Target, a DUF3304 domain-containing protein: MLKTTCRLLLSALMAMALTGCKPADPPPAAQGDTDMVPLQVSILNYTDTYIDTVYVNGSWAGSMSAHSGGAKFAGSAEVPRQWSPDYKLTIHWRDEALYEREREALFKREVVTEPYQKDEKGRMATLWIAFFPAGVIKLYPTFVGPGNSNFPERLLAPSWECEKRFPGNSKCFAPISSQEQHAGQNRKSEAP

Starting binder, a 64-residue minibinder: MLRVSSLTMEQHEELMDYARKQYGAKGRKAAIAALQKNFGLSSEEVYEMVPSVFDDAFLDRLAQ

This is the structural model for those sequences.
């Protein structure tokens, strides 16, 4: 159990599963394929509540203020290159109410992503984890962000979707930390 | 030293809980310093983590 040396050889070579002695017929194609696509992760919070934390397959994806998201990326996930209704991601999360009631608890849900939106070269960049009212979660693997005309369901960023419903309401623009505010003024790091 | 991005979910929950207890006892600045000293967080890790873990409005509502 004492592994003093972490070897990169272990992780890098598993991507070559296609070189084995496997038969010409792939085993159940329902597993999608052995070709996984890494995606950056970003949270879109279309709810009135603070989301304290989110994990995707156990990988931390951050937190998100009410009606916020679209500019911050944290965490990573992998999805099969070919979309499958049988491939599920495990989402753990906690909102403000659960934190107050039972701070050590996390909600858990197995979620199938929405169909992929790829560019002309078949690429995707981001897994968007969108939280909607009434506990609805949708996962959007795509090459664009909210506000782009090609974004699924033509969603705007959460603050602007809120503004459409509640024009002029201050809840639509949740406070951001002064640290984030100053960093955003000094550099452009929101998009790759 | 473990990077935040390589923590298991359980390890990350423990780190978050520790950080918030330090916040309640010593305030934000001291809690950040304790994290950096005791967990070896880089400046980049602090920048990415602190706005999520130390949401002042949220934590202040819980305290009062």
């Amino acid at each position: 159990m004492l592994k003093t040396t972490c070897r990169l050889l272990l992780s890098a070579l598993m991507a070559m599963a296609l070189t084995g002695c496997k038969p010409a017929d792939p085993p159940p194609a329902a597993q999608g394929d052995t070709d996984m696509v890494p995606l950056q992760v970003s949270i879109l919070n279309y709810t009135d509540t603070y989301i304290d934390t989110v994990y995707v397959n156990g990988s931390w994806a951050g937190s998100m203020s009410a009606h916020s998201g679209g500019a911050k990326f944290a965490g990573s996930a992998e999805v099969p290159r070919q979309w499958s209704p049988d491939y599920k991601l495990t989402i753990h999360w906690r909102d403000e109410a659960l934190y107050e009631r039972e701070r050590e608890a996390l909600f858990k849900r197995e979620v199938v992503t929405e169909p992929y939106q790829k560019d002309e070269k078949g690429r995707m960049a981001t897994l968007w984890i969108a939280f909607f009212p009434a506990g609805v979660i949708k996962l959007y693997p795509t090459f664009v962000g909210p506000g782009n005309s090609n974004f699924p369901e033509r969603l705007l960023a959460p603050s602007w979707e809120c503004e459409k419903r509640f024009p002029g309401n201050s809840k639509c623009f949740a406070p951001i930390s002064s640290q984030e505010q100053h960093a955003g003024q000094n550099r452009k790091s929101e998009a790759p | 030293m473990l990077r935040v991005s390589s923590l298991t979910m359980e390890q990350h929950e423990e780190l978050m809980d520790y950080a918030r207890k330090q916040y309640g006892a010593k305030g934000r600045k001291a809690a950040i310093a304790a994290l950096q000293k005791n967990f070896g967080l880089s400046s980049e890790e602090v920048y990415e983590m602190v706005p999520s873990v130390f949401d002042d409005a949220f934590l202040d509502r819980l305290a009062q």

The target's site combines strand residues, including Y55, W60, H92 and R94, with helical stretches around E96, Y99 and S178 and loop residues such as Y50, G58 and L106. It thus mixes aromatic rings with charges of both signs. The binder starts with helix 2 against the strands and helix 5 near target Y50, E96 and Y99.

All structures and changes in binding here are computed predictions, with no measurement to confirm them. Each step edits the running best, initially the starting binder.

## Step 1: T8Y

Binder T8, in a loop, only grazes target G58. What does a tyrosine do here?

Prediction: T8Y is expected to hurt badly and is dropped. No reliable bound arrangement emerges. The ring may be too bulky for this loop, but the contacts do not establish a cause.

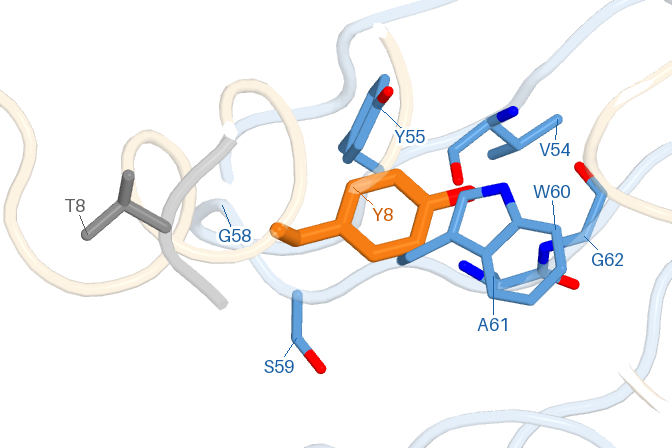
T8Y near target Y55, G58 and W60, with the old side chain gray, the new one orange and target residues blue. Only one of the repeated predictions is pictured each time, with dashes for its possible hydrogen bonds; the text follows the consensus of the predictions, so the two can differ.

## Step 2: V46I

Binder V46, in helix 4, has no lasting contact with the target. Does one more carbon matter?

Prediction: V46I comes out far ahead in the prediction and becomes the running best. I46 makes no stable contact either, but the binder shifts. Its L7 now lies against target W60 and forms a backbone-to-backbone hydrogen bond with it, and its H12 also hydrogen-bonds to W60. Binder E13 leaves target L106, and binder R20 loses its salt bridge to target D52. The benefit is probably indirect, with altered packing inside the binder improving its fit around W60.

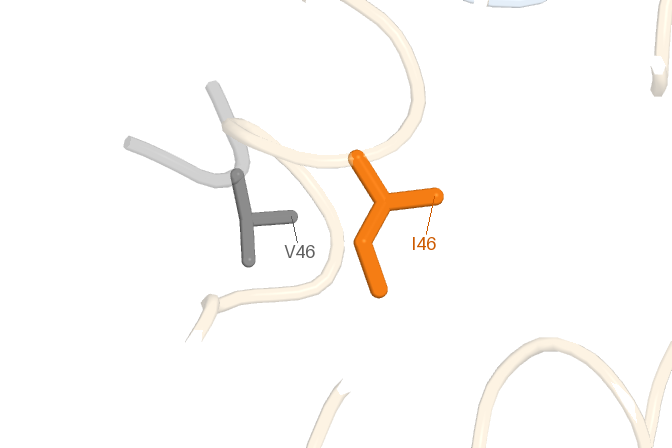
V46I, with no target residue near enough to be shown.

## Step 3: Y47F+R61A

Binder Y47, in helix 4, rests against target H182, while R61, in helix 5, forms a salt bridge with target E96. What follows from trimming both?

Prediction: Predicted binding is greatly reduced, and the pair is rejected. The binder shifts, and neither new residue holds a contact. Binder R20 also loses a hydrogen bond to target Y99, and binder F58 separates from target E96. Alanine is probably too short to support this part of the interface, though the missing tyrosine hydroxyl may also count.

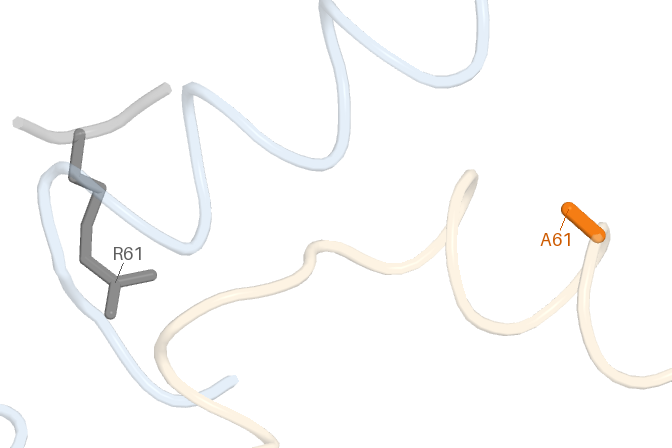
R61A, with no target residue within drawing distance.

## Step 4: E13D

Binder E13, in helix 2, touches and hydrogen-bonds to target Y55 and forms a salt bridge with target R94. How does a shorter acid fare?

Prediction: E13D is predicted to be very harmful and is discarded. The binder cannot be placed with confidence. Since the charge is the same, glutamate's extra reach is probably what lets it engage both partners.

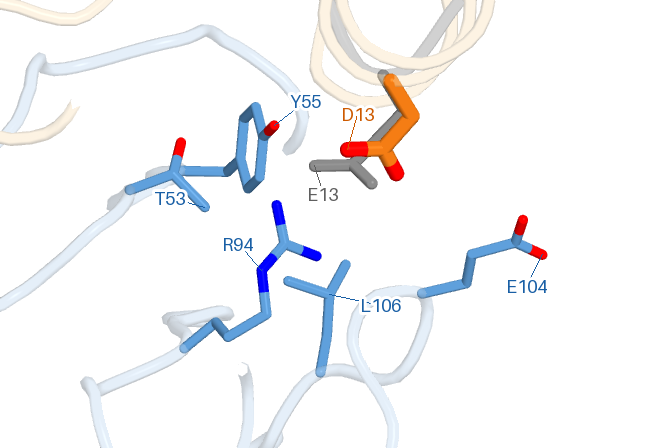
E13D beside target Y55, R94 and L106.

## Step 5: R20Y

Binder R20, in helix 2, lies against target Y99 and R103 and hydrogen-bonds to Y99, close to the positive charges of target R94 and R103. What happens with a neutral ring instead?

Prediction: R20Y falls far behind in the prediction, so arginine stays. There is no dependable model of the complex. Arginine's long, flexible reach and hydrogen bonding may be worth more than any relief from charge repulsion.

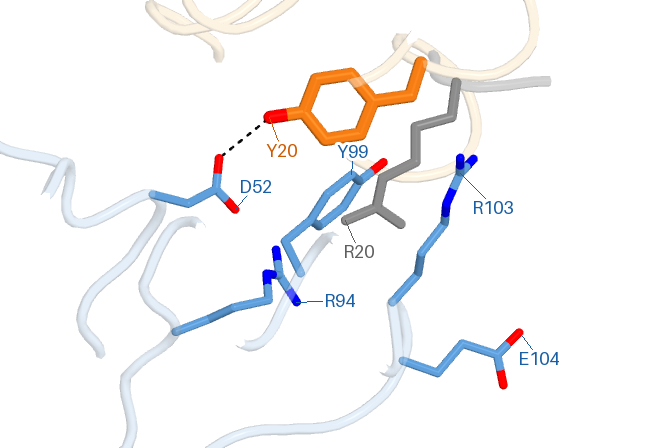
R20Y among target R94, Y99 and R103.

## Step 6: D55F+F58H

Binder D55, in a loop, brushes target S178, and F58, in helix 5, nestles among target Y50, E96 and Y99. What if the first becomes hydrophobic and the second more polar?

Prediction: The pair is expected to hurt severely and is set aside. No clear binding mode appears. Histidine may fit the two target tyrosines less well than phenylalanine, but its effect cannot be separated from that of D55F.

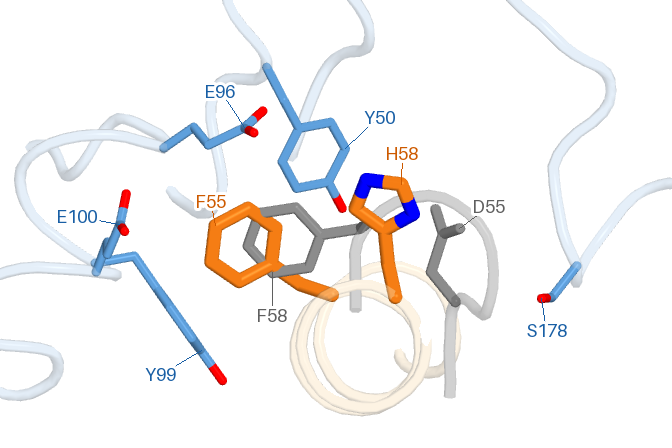
D55F+F58H with target Y50, E96, Y99 and S178.

## Step 7: H12I+E13P

In helix 2, binder H12 touches and hydrogen-bonds to target Y55 and W60, while its neighbour E13 engages target Y55 and R94. How do isoleucine and proline compare?

Prediction: Predicted binding is sharply reduced, and neither edit is kept. The binder's position becomes uncertain. Both side chains lose their hydrogen-bonding groups, and proline may also distort the helix.

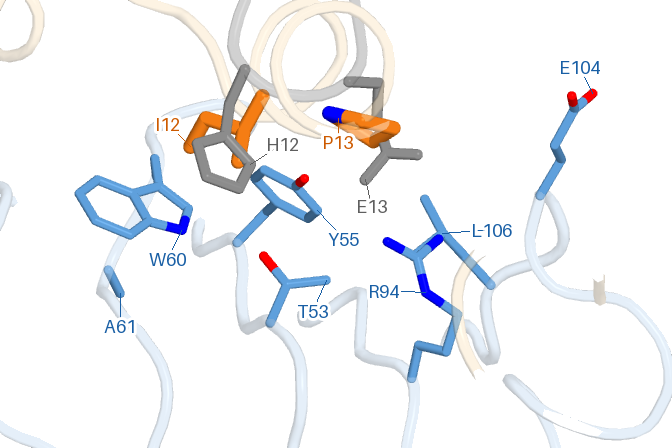
H12I+E13P facing target Y55, W60 and R94.

## Step 8: R20K+Y47F

Binder R20 contacts target Y99 and R103, with a hydrogen bond to Y99, and binder Y47 touches target H182. What do two conservative replacements bring?

Prediction: The pair is predicted to be harmful and is dropped. K20 still touches target Y99 but loses the hydrogen bond and the R103 contact. F47 stays against target H182, while binder M9 leaves target L106. Positive charge alone may be insufficient at position 20. The loss is milder than in step 3, which shared Y47F, suggesting that R61A contributed there.

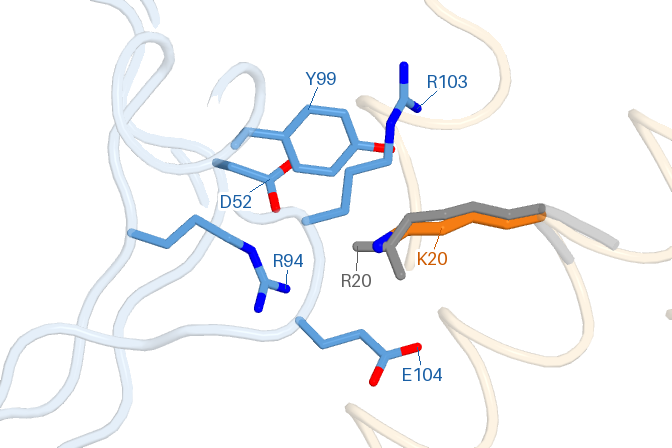
R20K near target R94, Y99 and R103.

## Step 9: H12L+E13L

Binder H12 hydrogen-bonds to target Y55 and W60, and binder E13 links target Y55 and R94. What about two helix-friendly leucines?

Prediction: This variant comes out far behind in the prediction and is rejected. It docks differently, with L12 against target F132, P133 and V136, and L13 against target P133 and F166. With no proline involved this time, the likely lesson is that the polar pair helps specify where the binder sits.

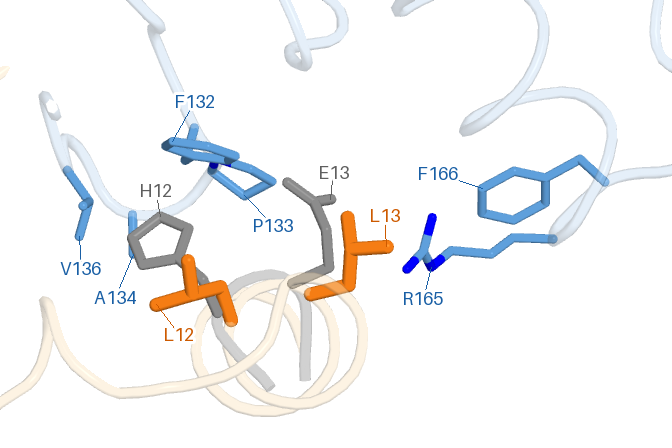
H12L+E13L with target F132, P133, V136 and F166.

## Step 10: V4M+A57E

Binder V4, in helix 1, just reaches target W60, and A57, in helix 5, has no persistent partner. What comes of lengthening both?

Prediction: The pair is predicted to be helpful and joins the running best. M4 settles against target W60, while E57 makes no stable contact at this stage. Flexible methionine suits a broad tryptophan ring and plausibly explains the gain, although neither edit is tested alone.

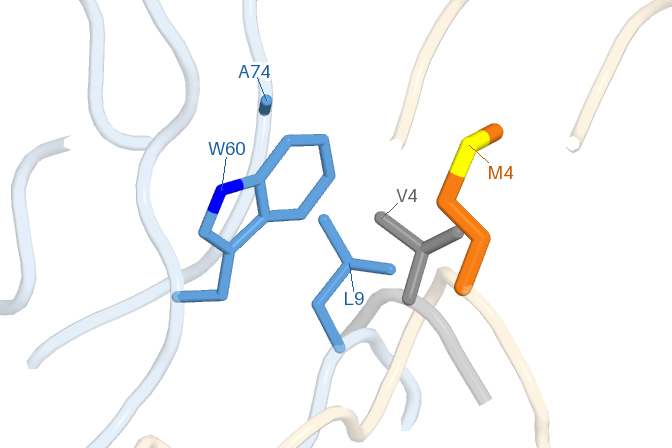
V4M beside target L9, W60 and A74.

## Step 11: M9Y+H12F

Binder M9, in helix 2, fits among target Y55, G58, H92 and L106, with a backbone hydrogen bond to G58. Binder H12 hydrogen-bonds to target Y55 and W60. How do two bulkier aromatics fare?

Prediction: They are expected to hurt greatly and are discarded. No convincing complex is found. A rigid tyrosine may not fit where methionine does, and phenylalanine cannot supply histidine's hydrogen bonds. Either could account for the loss.

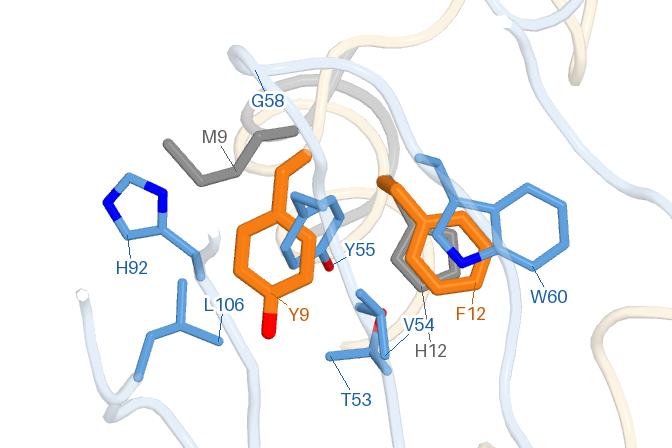
M9Y+H12F among target Y55, G58, W60, H92 and L106.

## Step 12: M49P+F58Y

Binder M49, in helix 4, leans on target W60, and binder F58 contacts target Y50, E96 and Y99. What do a proline and an added hydroxyl do?

Prediction: Predicted binding is much reduced, so the running best stands. The bound arrangement is unresolved. Proline may disturb helix 4, or the hydroxyl may be hard to accommodate at position 58.

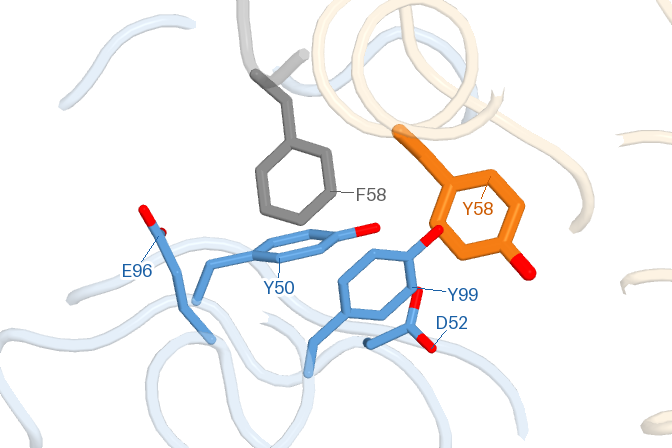
F58Y with target Y50, D52, E96 and Y99.

## Step 13: D17R+V50F

Binder D17, in helix 2, sits near the like charge of target E104, and V50, in a loop, has no regular target contact. What follows a charge reversal and a larger hydrophobic side chain?

Prediction: Predicted binding is greatly improved, and both edits are carried forward. R17 lies against target E104 and forms a salt bridge with it, while F50 finds no lasting partner. The binder shifts, bringing its R28, Y47 and E48 against target H182, S178 and W60, respectively. Binder R20 moves away from target R94 and loses its packing against Y99, and binder S52 leaves target Y50. Turning repulsion into attraction is a likely cause, but F50 may contribute to the repositioning.

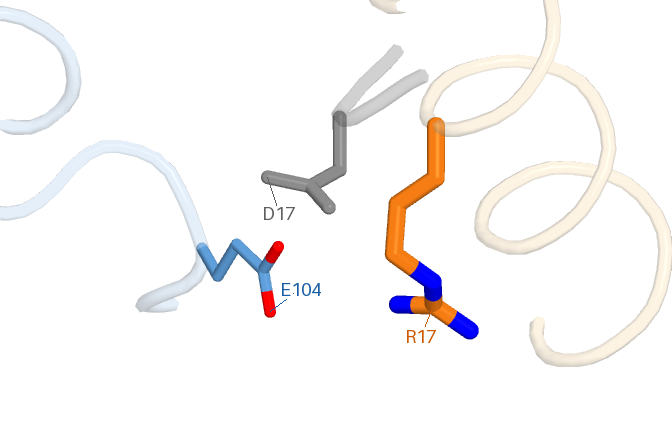
D17R beside target E104.

## Step 14: L7Y+F58H

Binder L7, in a loop, touches target W60 and shares a backbone hydrogen bond with it. Binder F58 now contacts target Y50, D52, E96 and Y99. How do polar rings do at both positions?

Prediction: The pair is predicted to be strongly harmful and is not kept. Y7 preserves both W60 interactions, but H58 retains only target Y50. The binder shifts, gaining contacts with target E104 and K72 while losing others with L106, S178 and H182. Together with step 6, this casts suspicion on F58H without isolating it.

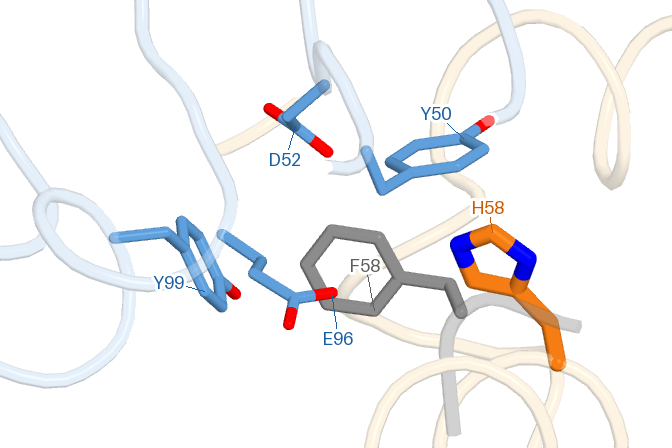
F58H near target Y50, D52, E96 and Y99.

## Step 15: R3K

Binder R3, in helix 1, makes no sustained target contact. Does lysine change anything?

Prediction: R3K is predicted to be harmless, but it offers no clear gain and is not adopted. K3 also lacks a stable partner, so exchanging one positive side chain for another probably leaves the interface alone.

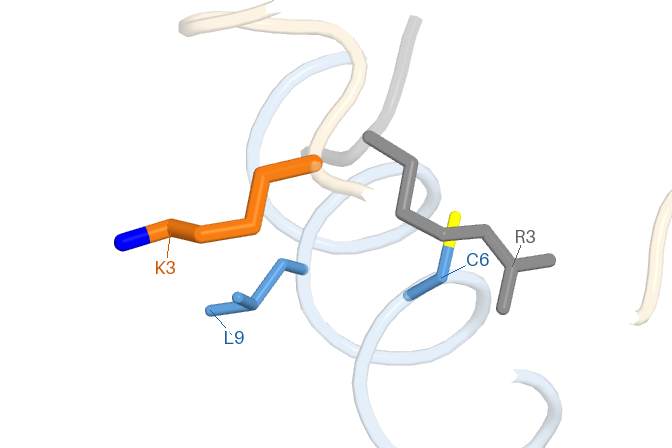
R3K with target C6 and L9.

## Step 16: E48D+R61I

Binder E48, in helix 4, touches target W60 and has a backbone hydrogen bond to target S63. Binder R61 lies against target Y50 and E96, forms a salt bridge with E96 and hydrogen-bonds to the backbone of target D48. What if both get shorter?

Prediction: Predicted binding is essentially unchanged, and the running best stays. In a shifted arrangement, binder D48 keeps the S63 bond and trades target W60 for a salt bridge with target K72. I61 loses the polar interactions but still touches target Y50 and E96. Packing may be enough at position 61, or the new salt bridge may offset a loss.

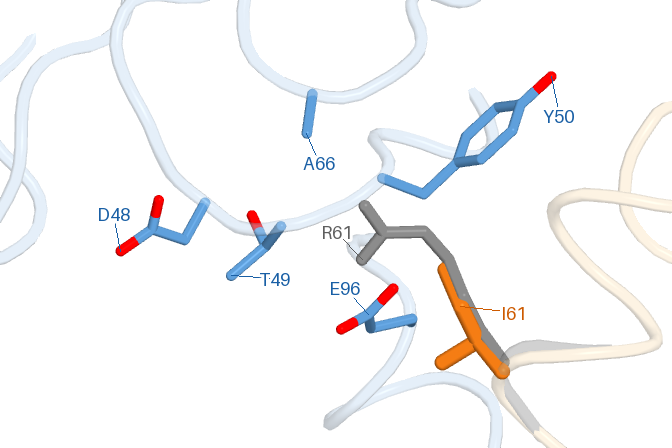
R61I beside target D48, Y50 and E96.

## Step 17: R20M+E44A

Binder R20 hydrogen-bonds to target Y99 and rests against the positively charged target R103. Binder E44, in helix 4, skims target Q179. What does removing both charges do?

Prediction: The pair is expected to hurt substantially and is dropped. M20 only grazes target Y99 and R103, and A44 holds no contact. The salt bridge from binder R17 to target E104 disappears, as does the packing of binder R28 and Y47 against target H182 and Q179. As in steps 5 and 8, losing arginine's hydrogen-bonding reach is a plausible cause, though E44A may share the blame.

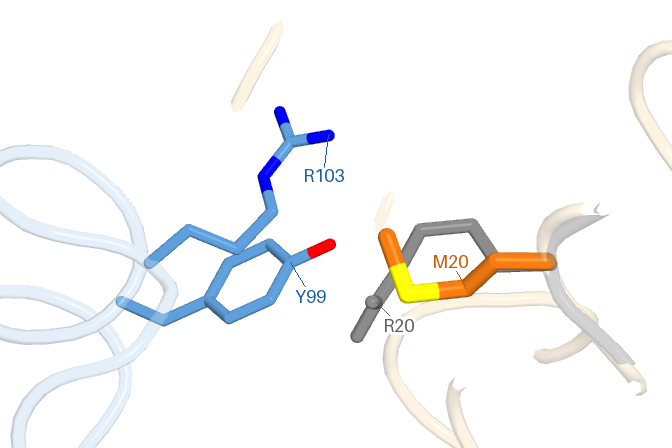
R20M near target Y99 and R103.

## Step 18: N38D

Binder N38, in helix 3, has no consistent contact with the target. What is the effect of a negative charge here?

Prediction: N38D comes out about level in the prediction and is not carried forward. D38 likewise stays out of the interface, which probably explains the tolerance.

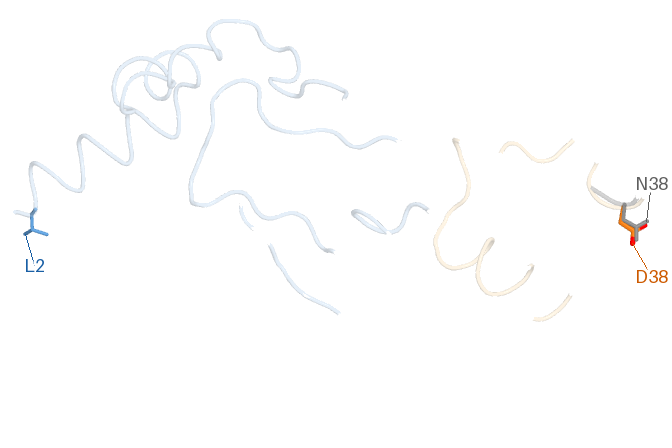
N38D with target L2.

## What this target wants

The overall best carries V4M+D17R+V46I+V50F+A57E. It comes out far ahead of the start in the prediction, with a confidently modelled interface.

Final binder: MLRMSSLTMEQHEELMRYARKQYGAKGRKAAIAALQKNFGLSSEEIYEMFPSVFDDEFLDRLAQ

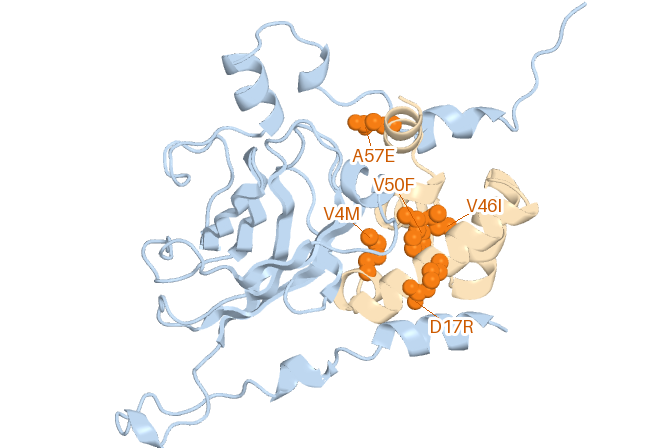
The whole final complex, with the target pale blue, the binder pale orange and side chains that differ from the start as orange spheres.

The predictions favor flexible hydrophobic side chains around the target's strand aromatics: binder M4, L7 and M49 against target W60, and binder M9 among target Y55, G58, H92 and L106. Beside these they favor precise polar partners, with histidine at binder position 12 bonding to target Y55 and W60, and a full-length glutamate at 13 reaching target Y55 and R94.

Further along the binder, they favor arginine at 17 opposite target E104, arginine at 20 bonding to target Y99, and phenylalanine at 58 against target Y50 and Y99. Position 61 appears to need enough bulk to touch target Y50 and E96, and Y47 seems worth keeping against target S178 and Q179. Isoleucine at 46 is favored even without direct contact. Of these preferences, only those at 13, 20 and 46 rest on single edits.

The predictions disfavor tyrosine at binder position 8, a shorter acid at 13, a hydrophobic pair at 12 and 13, and the replacements tried at 20. With less certainty, because the edits came in pairs, they also argue against proline in the contacting helices, a more polar ring at 58 and an acid facing target E104.